User: The target is bacterial tRNA-specific adenosine deaminase: MLERALRLARHCARAGEVPVGAVVYRGDSIVAEAANARERDSDPTAHAEVVALRDAGRRAGSWRLDECRMAVTLEPCPMCAGALVNARLGRLVFAAHDPKAGACGSLYEIPIDPRLNHRLPVVGGVLALRAAAQLRGFFRSRRRNAGSEDQTAVRDHGPRSPARA

The starting nanobody, numbered sequentially along its chain, is: EVQLVESGGGLVQPGGSLTLSCAASGFTVSNRAMAWYRQAPGKKRELVAFISIRGYTEYMDSVKGRFTISRDNAKNSVYLQMNSLRAEDTAVYYCAAYHGREYDYSWGQGTLVTVSS

Backbone model:
């Protein structure tokens, strides 16, 4: 499922989105999938994970996704990690760690926090270098397109131009 | 300038133990997520162990219970304790530091670990 999420991420990068792809699945069956859609939808909460969870809920006819798993190309942020807990998701697999905003090991451990009313197993770092290379290629391409004078101002998750995470 | 220098690799028999060290300069290891990667001959470089700024640790499944990543802030160093070594652990091991900027990692030169009878 991560390979598919990486293909989704590559596709959305051409549309100016930060290349993040998410797949919600049950066994071998895909329930829903999405890529980052903040620019497309003018929606600051339209991360790949949130879009995929909402679509999965609609398709499954339930807000509970406890038999589902998610594969995502970048470590979920605090918003998305909380959404996984709210969805009662069964398992998370992610590729690249996000040292600046990751809430599934890097900054926080939201999915495994014993104080919350749901916990899920997390496996990170699967295909991490491939996911990191996609992200790195996207941000370097945006800097070249935005002009060389702005090479010192970098933000992974803030607005600078159309690039978002 | 960020620099990472690995040491401690060598030849070891199956079931043996080895400690890898990664000495850092140009940054403080407590201020960055750190990792060990490895690359076996003919294979892609893969994550072995991760340690967050807060000390949260993660491991690839095949090394869980055998390997331990740790940090020594006084020596500005990161370690990988490798126990119960197996032939499939043979690889060049790389220390990595996460920049957070553009997902560009700093790498050391690598240290070779050979597990053989």
């Amino acid at each position: 499922m991560l390979e598919r999420a990486l293909r989704l991420a590559r596709h959305c990068a051409r549309a100016g989105e930060v290349p993040v792809g998410a797949v919600v699945y049950r066994g071998d069956s895909i329930v829903a999938e999405a890529a980052n859609a903040r620019e497309r939808d003018s929606d600051p909460t339209a991360h790949a994970e949130v879009v995929a969870l909402r679509d999965a809920g609609r398709r499954a006819g339930s807000w509970r996704l406890d038999e589902c798993r998610m594969a995502v190309t970048l470590e979920p942020c605090p918003m998305c990690a909380g959404a996984l807990v709210n969805a009662r998701l069964g398992r998370l697999v992610f590729a690249a760690h996000d040292p600046k905003a990751g809430a599934c090991g890097s900054l926080y451990e939201i999915p495994i926090d014993p104080r919350l009313n749901h916990r899920l197993p997390v496996v990170g770092g699967v295909l991490a270098l491939r996911a990191a290379a996609q992200l790195r290629g996207f941000f370097r391409s945006r800097r070249r397109n935005a002009g060389s004078e702005d090479q010192t101002a970098v933000r992974d998750h803030g607005p600078r131009s159309p690039a978002r995470a | 300038e960020v620099q990472l220098v690995e040491s401690g690799g060598g030849l070891v028999q199956p079931g043996g133990s080895l400690t890898l060290s990664c000495a850092a300069s140009g940054f403080t290891v407590s201020n960055r997520a750190m990792a060990w990667y490895r690359q076996a001959p003919g294979k892609k470089r893969e994550l072995v162990a991760f340690i967050s700024i807060r000390g949260y640790t993660e491991y690839m499944d095949s090394v869980k219970g055998r390997f331990t990543i740790s940090r020594d802030n006084a020596k500005n160093s990161v370690y990988l304790q490798m126990n119960s070594l197996r032939a499939e652990d043979t690889a060049v091991y790389y220390c990595a530091a996460y920049h957070g900027r553009e997902y560009d990692y700093s790498w050391g030169q690598g240290t070779l670990v050979t597990v053989s009878s």

All structures and binding effects discussed here are predictions, not measurements.

The first step is Y103N in the binder's CDR3. Y103 rests against target L74, D98, A132, L135 and F139, and its backbone hydrogen-bonds to R136. What happens?

Reply: The variant ranks far worse than the start, which remains the reference. No reliable pose emerges, probably because the small, polar asparagine cannot cover this mostly hydrophobic patch.

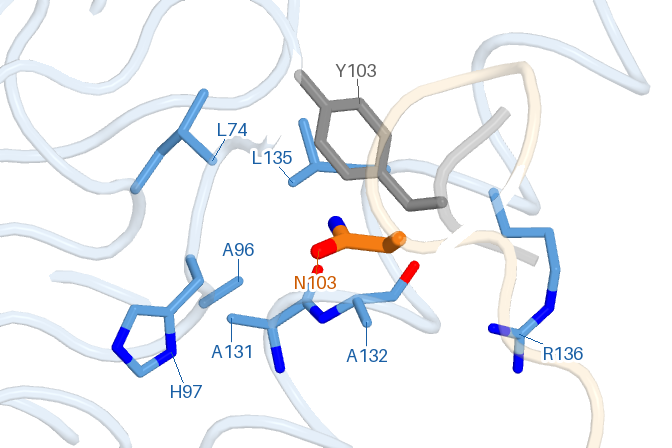
Y103N overlaid on the reference pose, with the old side chain gray, the new one orange and target residues, including L74, A132 and L135, blue. These views use one predicted model apiece and draw its polar contacts as dashes; the description keeps to bonds found in a majority of the models.

User: What about R101G in CDR3? R101 touches target V154 and sits near the similarly charged R143.

Reply: It scores about level, so the reference stays. Glycine only grazes target K100, and binder Y105 loses contact with target A132. Reduced repulsion may offset the lost packing.

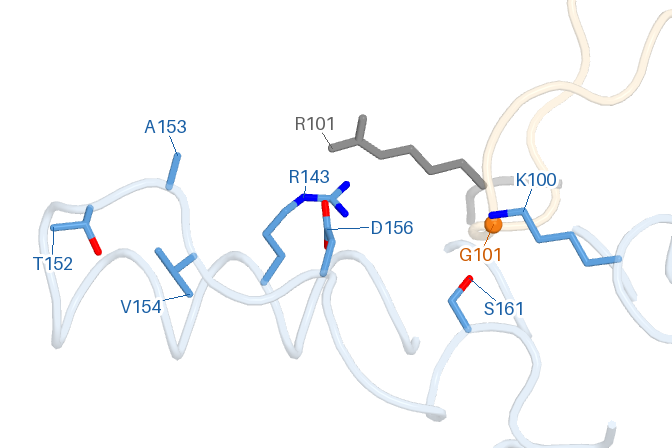
R101G with target K100, R143 and V154.

User: In CDR2, F50 lies against target H97. How does F50Q fare?

Reply: It is a poorer predicted binder and is dropped. Glutamine hydrogen-bonds to target H97 and the G124 backbone, while the pose shifts and neighboring CDR2 contacts rearrange. These bonds apparently cannot replace the aromatic packing.

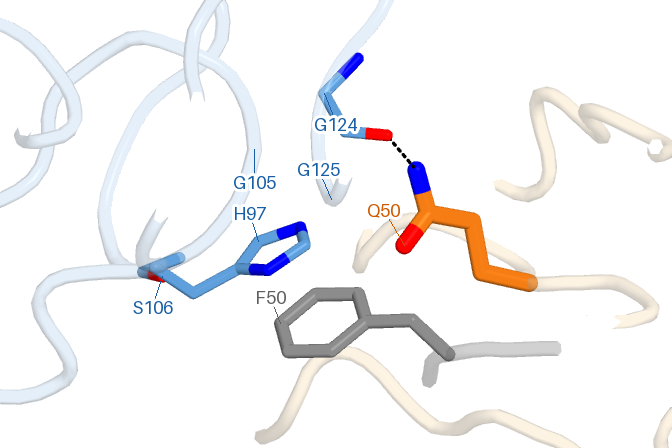
F50Q with target H97 and G124.

User: And S52Y, where the CDR2 serine contacts target S106?

Reply: That scores far below the reference, with no dependable pose. Tyrosine is probably too bulky to sit so near the target loop.

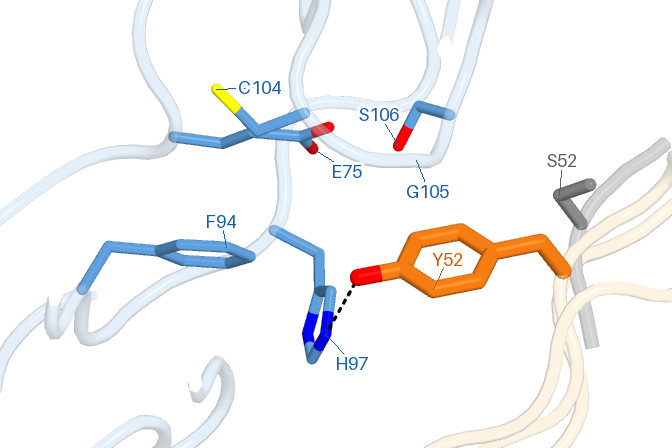
S52Y with target H97, G105 and S106.

User: What does Y103H do to the tyrosine's site beside target L135 and F139?

Reply: This variant is predicted to bind far more weakly, and its placement is uncertain. Histidine keeps a ring, but likely one too small and polar for this surface.

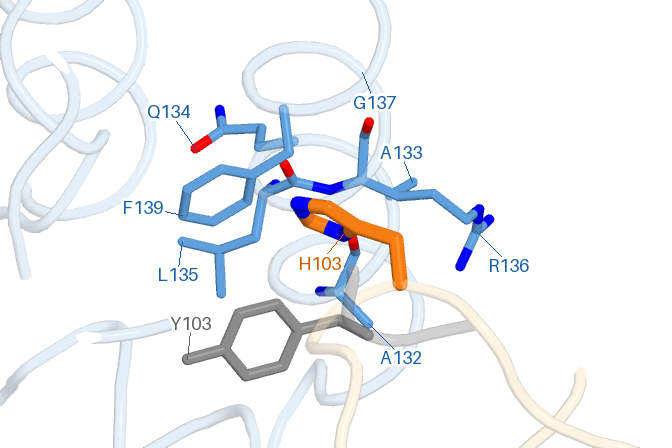
Y103H overlaid on the reference pose, with target A132, L135 and F139.

User: D104 in CDR3 touches target R136 and forms a salt bridge with R140. What about D104G?

Reply: It ranks far worse and yields no trustworthy pose. Glycine removes the charge and may also loosen the loop, and either could be responsible.

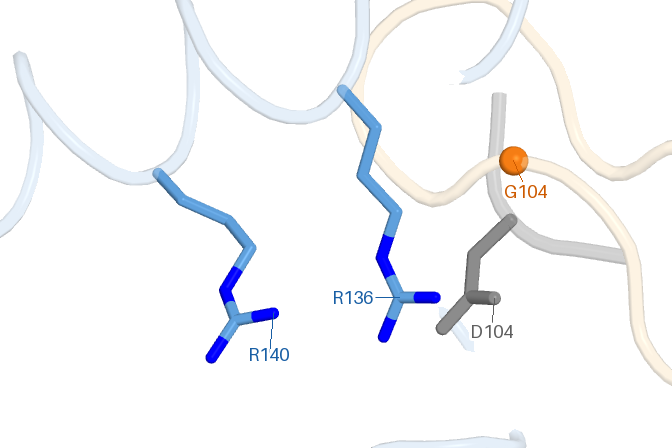
D104G with target R136 and R140.

User: How does F50V do, replacing the ring against target H97?

Reply: The result is a far poorer predicted binder that cannot be placed reliably. Valine is hydrophobic, but presumably too short to stand in for the ring.

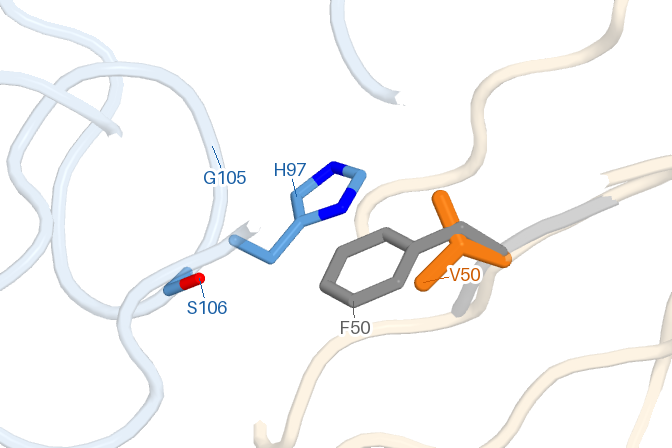
F50V overlaid on the reference pose, with target H97, G105 and S106.

User: And Y103L, where tyrosine meets target L74, L135 and F139?

Reply: It scores far below the reference, without a convincing pose. Hydrophobicity alone seems insufficient, suggesting that a broad, flat side chain matters.

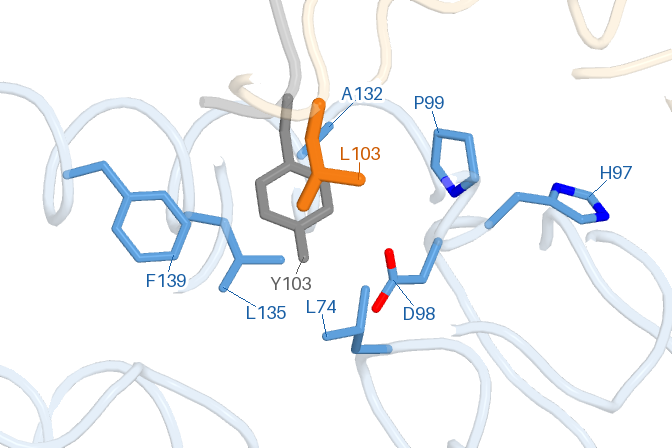
Y103L with target L74, L135 and F139.

User: Y105 in CDR3 leans on target L129 and A132. What follows from Y105D?

Reply: Predicted binding is far weaker, so the start is still the reference. The pose is unresolved, but exchanging a ring for a charge against this nonpolar helix face is probably costly.

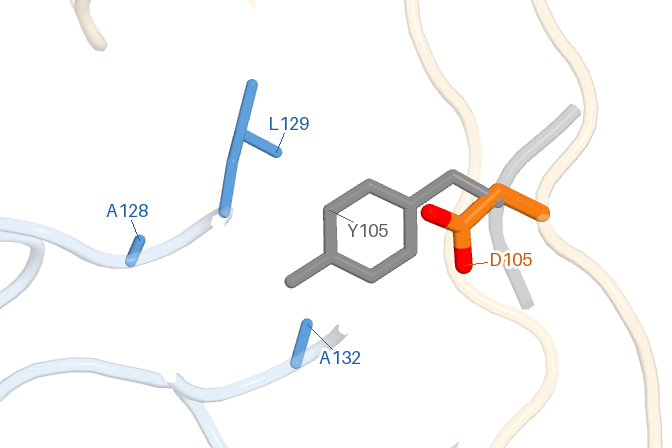
Y105D overlaid on the reference pose, with target A128, L129 and A132.

User: E102 in CDR3 contacts target F139 and makes salt bridges with R140 and R143. What follows from E102P?

Reply: It ranks better and becomes the reference. The pose shifts, and proline settles against target L74 and L135. Binder Y103 trades target L74 and D98 for packing against R136, while binder D104 loses its salt bridge. Nonpolar contact and a stiffer loop may outweigh the lost charge pairs.

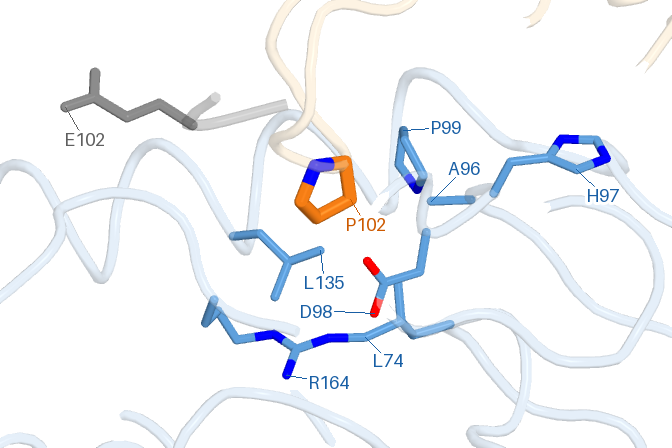
E102P with the old binder overlaid on the new pose, near target L74 and L135.

User: Binder R101 now just brushes target P99, S161 and P162. How about R101N?

Reply: This mutation gives a better predicted binder and is carried forward. Asparagine only skims target P99, so the contacts do not explain the gain.

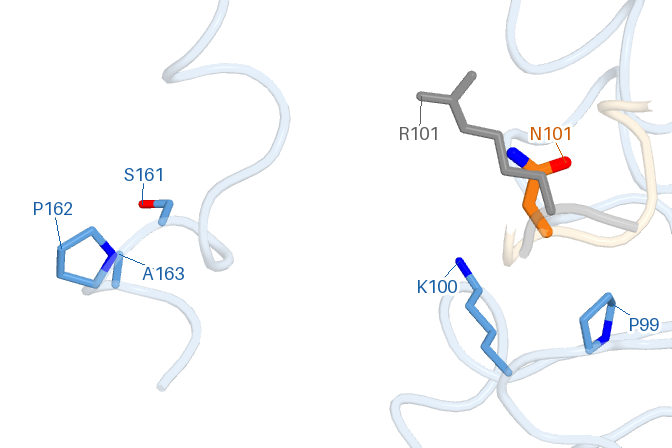
R101N with target P99, S161 and P162.

User: What if N101P replaces that asparagine, with its faint contact to target P99?

Reply: The variant ranks far worse, and N101 stays. No clear pose emerges; consecutive prolines may force CDR3 into an unsuitable shape.

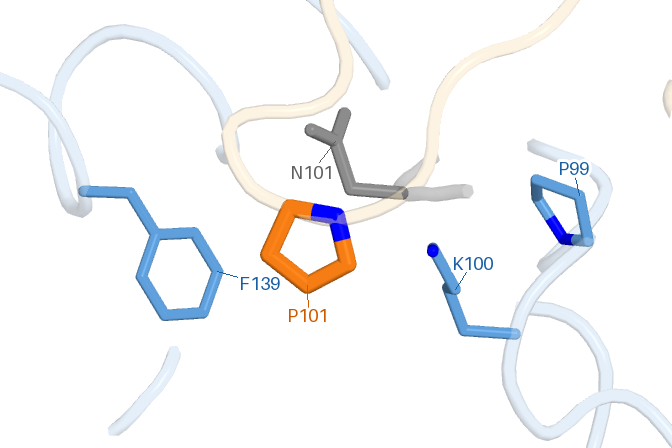
N101P with target P99, K100 and F139.

User: Binder Y103 now lies along target A132, L135, R136 and F139. What does Y103V do?

Reply: It is predicted to bind far more weakly. Valine keeps the backbone hydrogen bond and still touches target A132 and L135, but loses the packing with R136 and F139. Reach along this helix appears important.

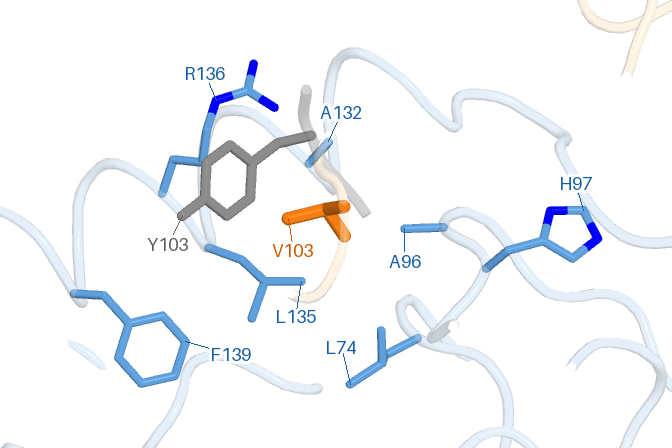
Y103V with target A132, L135, R136 and F139.

User: And Y103W, against the same helix?

Reply: It ranks about the same, so Y103 remains. Tryptophan covers the same helix residues without the backbone hydrogen bond. Binder N101 gains a hydrogen bond to target K100, and binder P102 reaches target D98. A large aromatic side chain seems to be the shared requirement.

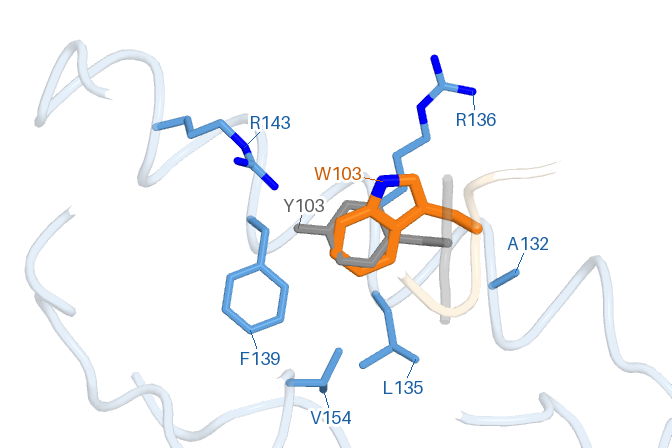
Y103W with target A132, L135, R136 and F139.

User: How does F50I fare, at the contact with target H97?

Reply: It scores far below the reference and has no reliable pose. As with valine, a branched aliphatic group seems a poor substitute for a flat ring.

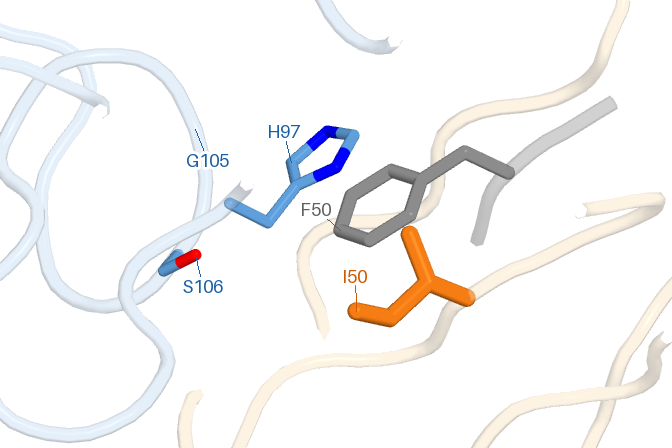
F50I with target H97, G105 and S106.

User: I53 in CDR2 hardly reaches target S106. What about I53R?

Reply: Predicted binding is essentially unchanged, and I53 stays. Arginine finds no lasting partner, and binder S52 loses its packing with target S106. Position 53 probably faces mostly solvent.

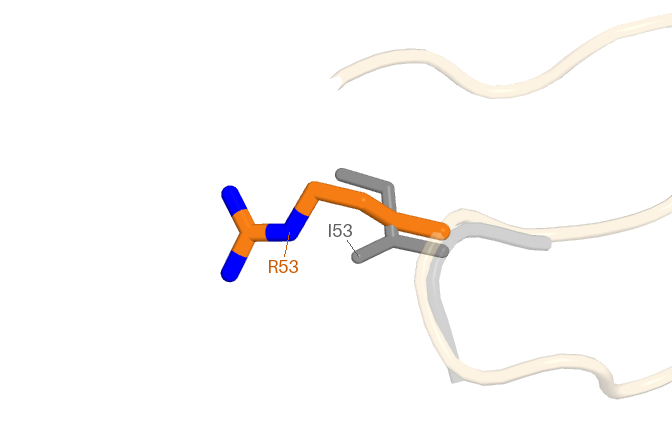
I53R, with no target residue near enough to draw.

User: E58 in CDR2 hydrogen-bonds to target H97. What does E58N do?

Reply: It is predicted to bind more tightly and becomes the reference. Asparagine bonds instead to the backbone of target V122 and G124, and its shorter, neutral amide likely suits that strand because it can both donate and accept hydrogen bonds. Binder A33, S52 and Y56 gain contacts with target P99, S106 and L107 respectively, although binder R54 loses its salt bridge to target E109 and binder Y56 leaves target I112.

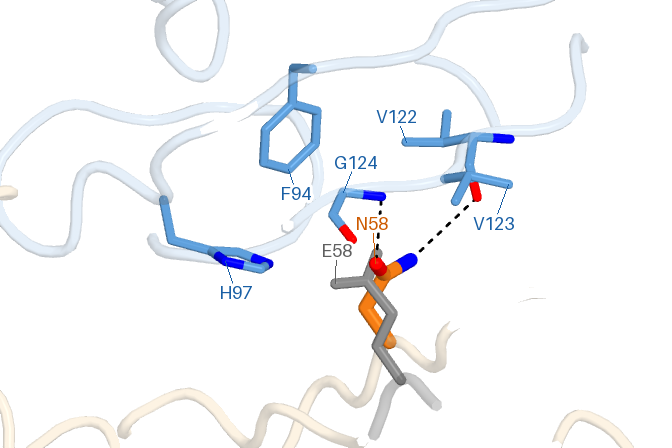
E58N with target H97, V122 and G124.

User: Y98 in CDR3 rests on target H97 and P99. How does Y98D compare?

Reply: It ranks far worse and is not kept. Aspartate retains only target P99. Despite some new contacts elsewhere, binder P102 loses target L74 and L135, and binder D61 loses its salt bridge to target R91. The ring may help seat the wider interface.

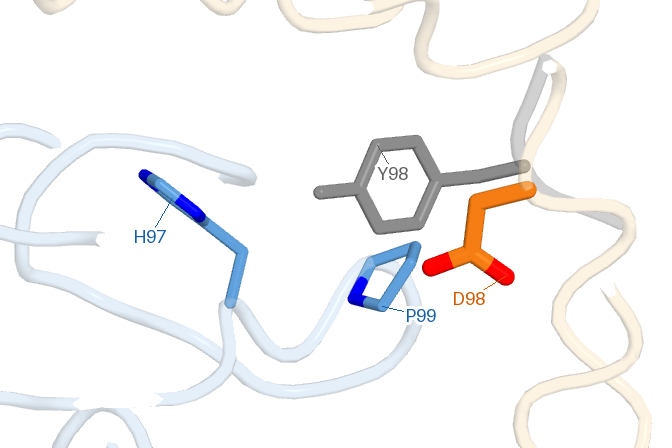
Y98D with target H97 and P99.

User: Which design ranks best overall?

Reply: The one carrying E58N, R101N and E102P, a far better predicted binder than the start, with a confidently modelled interface: EVQLVESGGGLVQPGGSLTLSCAASGFTVSNRAMAWYRQAPGKKRELVAFISIRGYTNYMDSVKGRFTISRDNAKNSVYLQMNSLRAEDTAVYYCAAYHGNPYDYSWGQGTLVTVSS

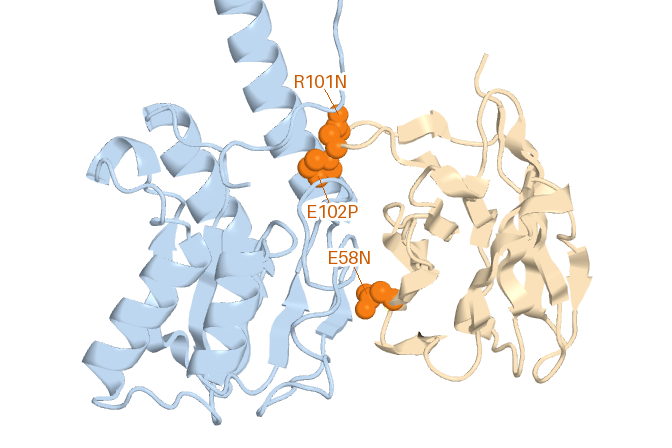
The final complex, with the target pale blue, the binder pale orange and the mutated side chains as orange spheres.

User: What does this target want from a binder?

Reply: The predictions favor aromatic side chains over two target regions. Along the helix from L129 to F139, they favor binder Y105 and a large ring at 103, either tyrosine or tryptophan. At the loop bearing H97 and P99, they favor binder F50 and Y98. Framework residues Y37, R45 and W107 also contact target L129, though no step tests them.

Around that core, the favored binder has proline at 102 against target L74 and L135, asparagine at 58 for the target strand's backbone, a small serine at 52 and, for unclear reasons, asparagine at 101. Position 53 appears tolerant, and some salt bridges can be given up. The predictions argue against smaller or aliphatic replacements for the key rings, bulk at 52, proline at 101 next to P102, and glycine at 104, at least in the starting pose.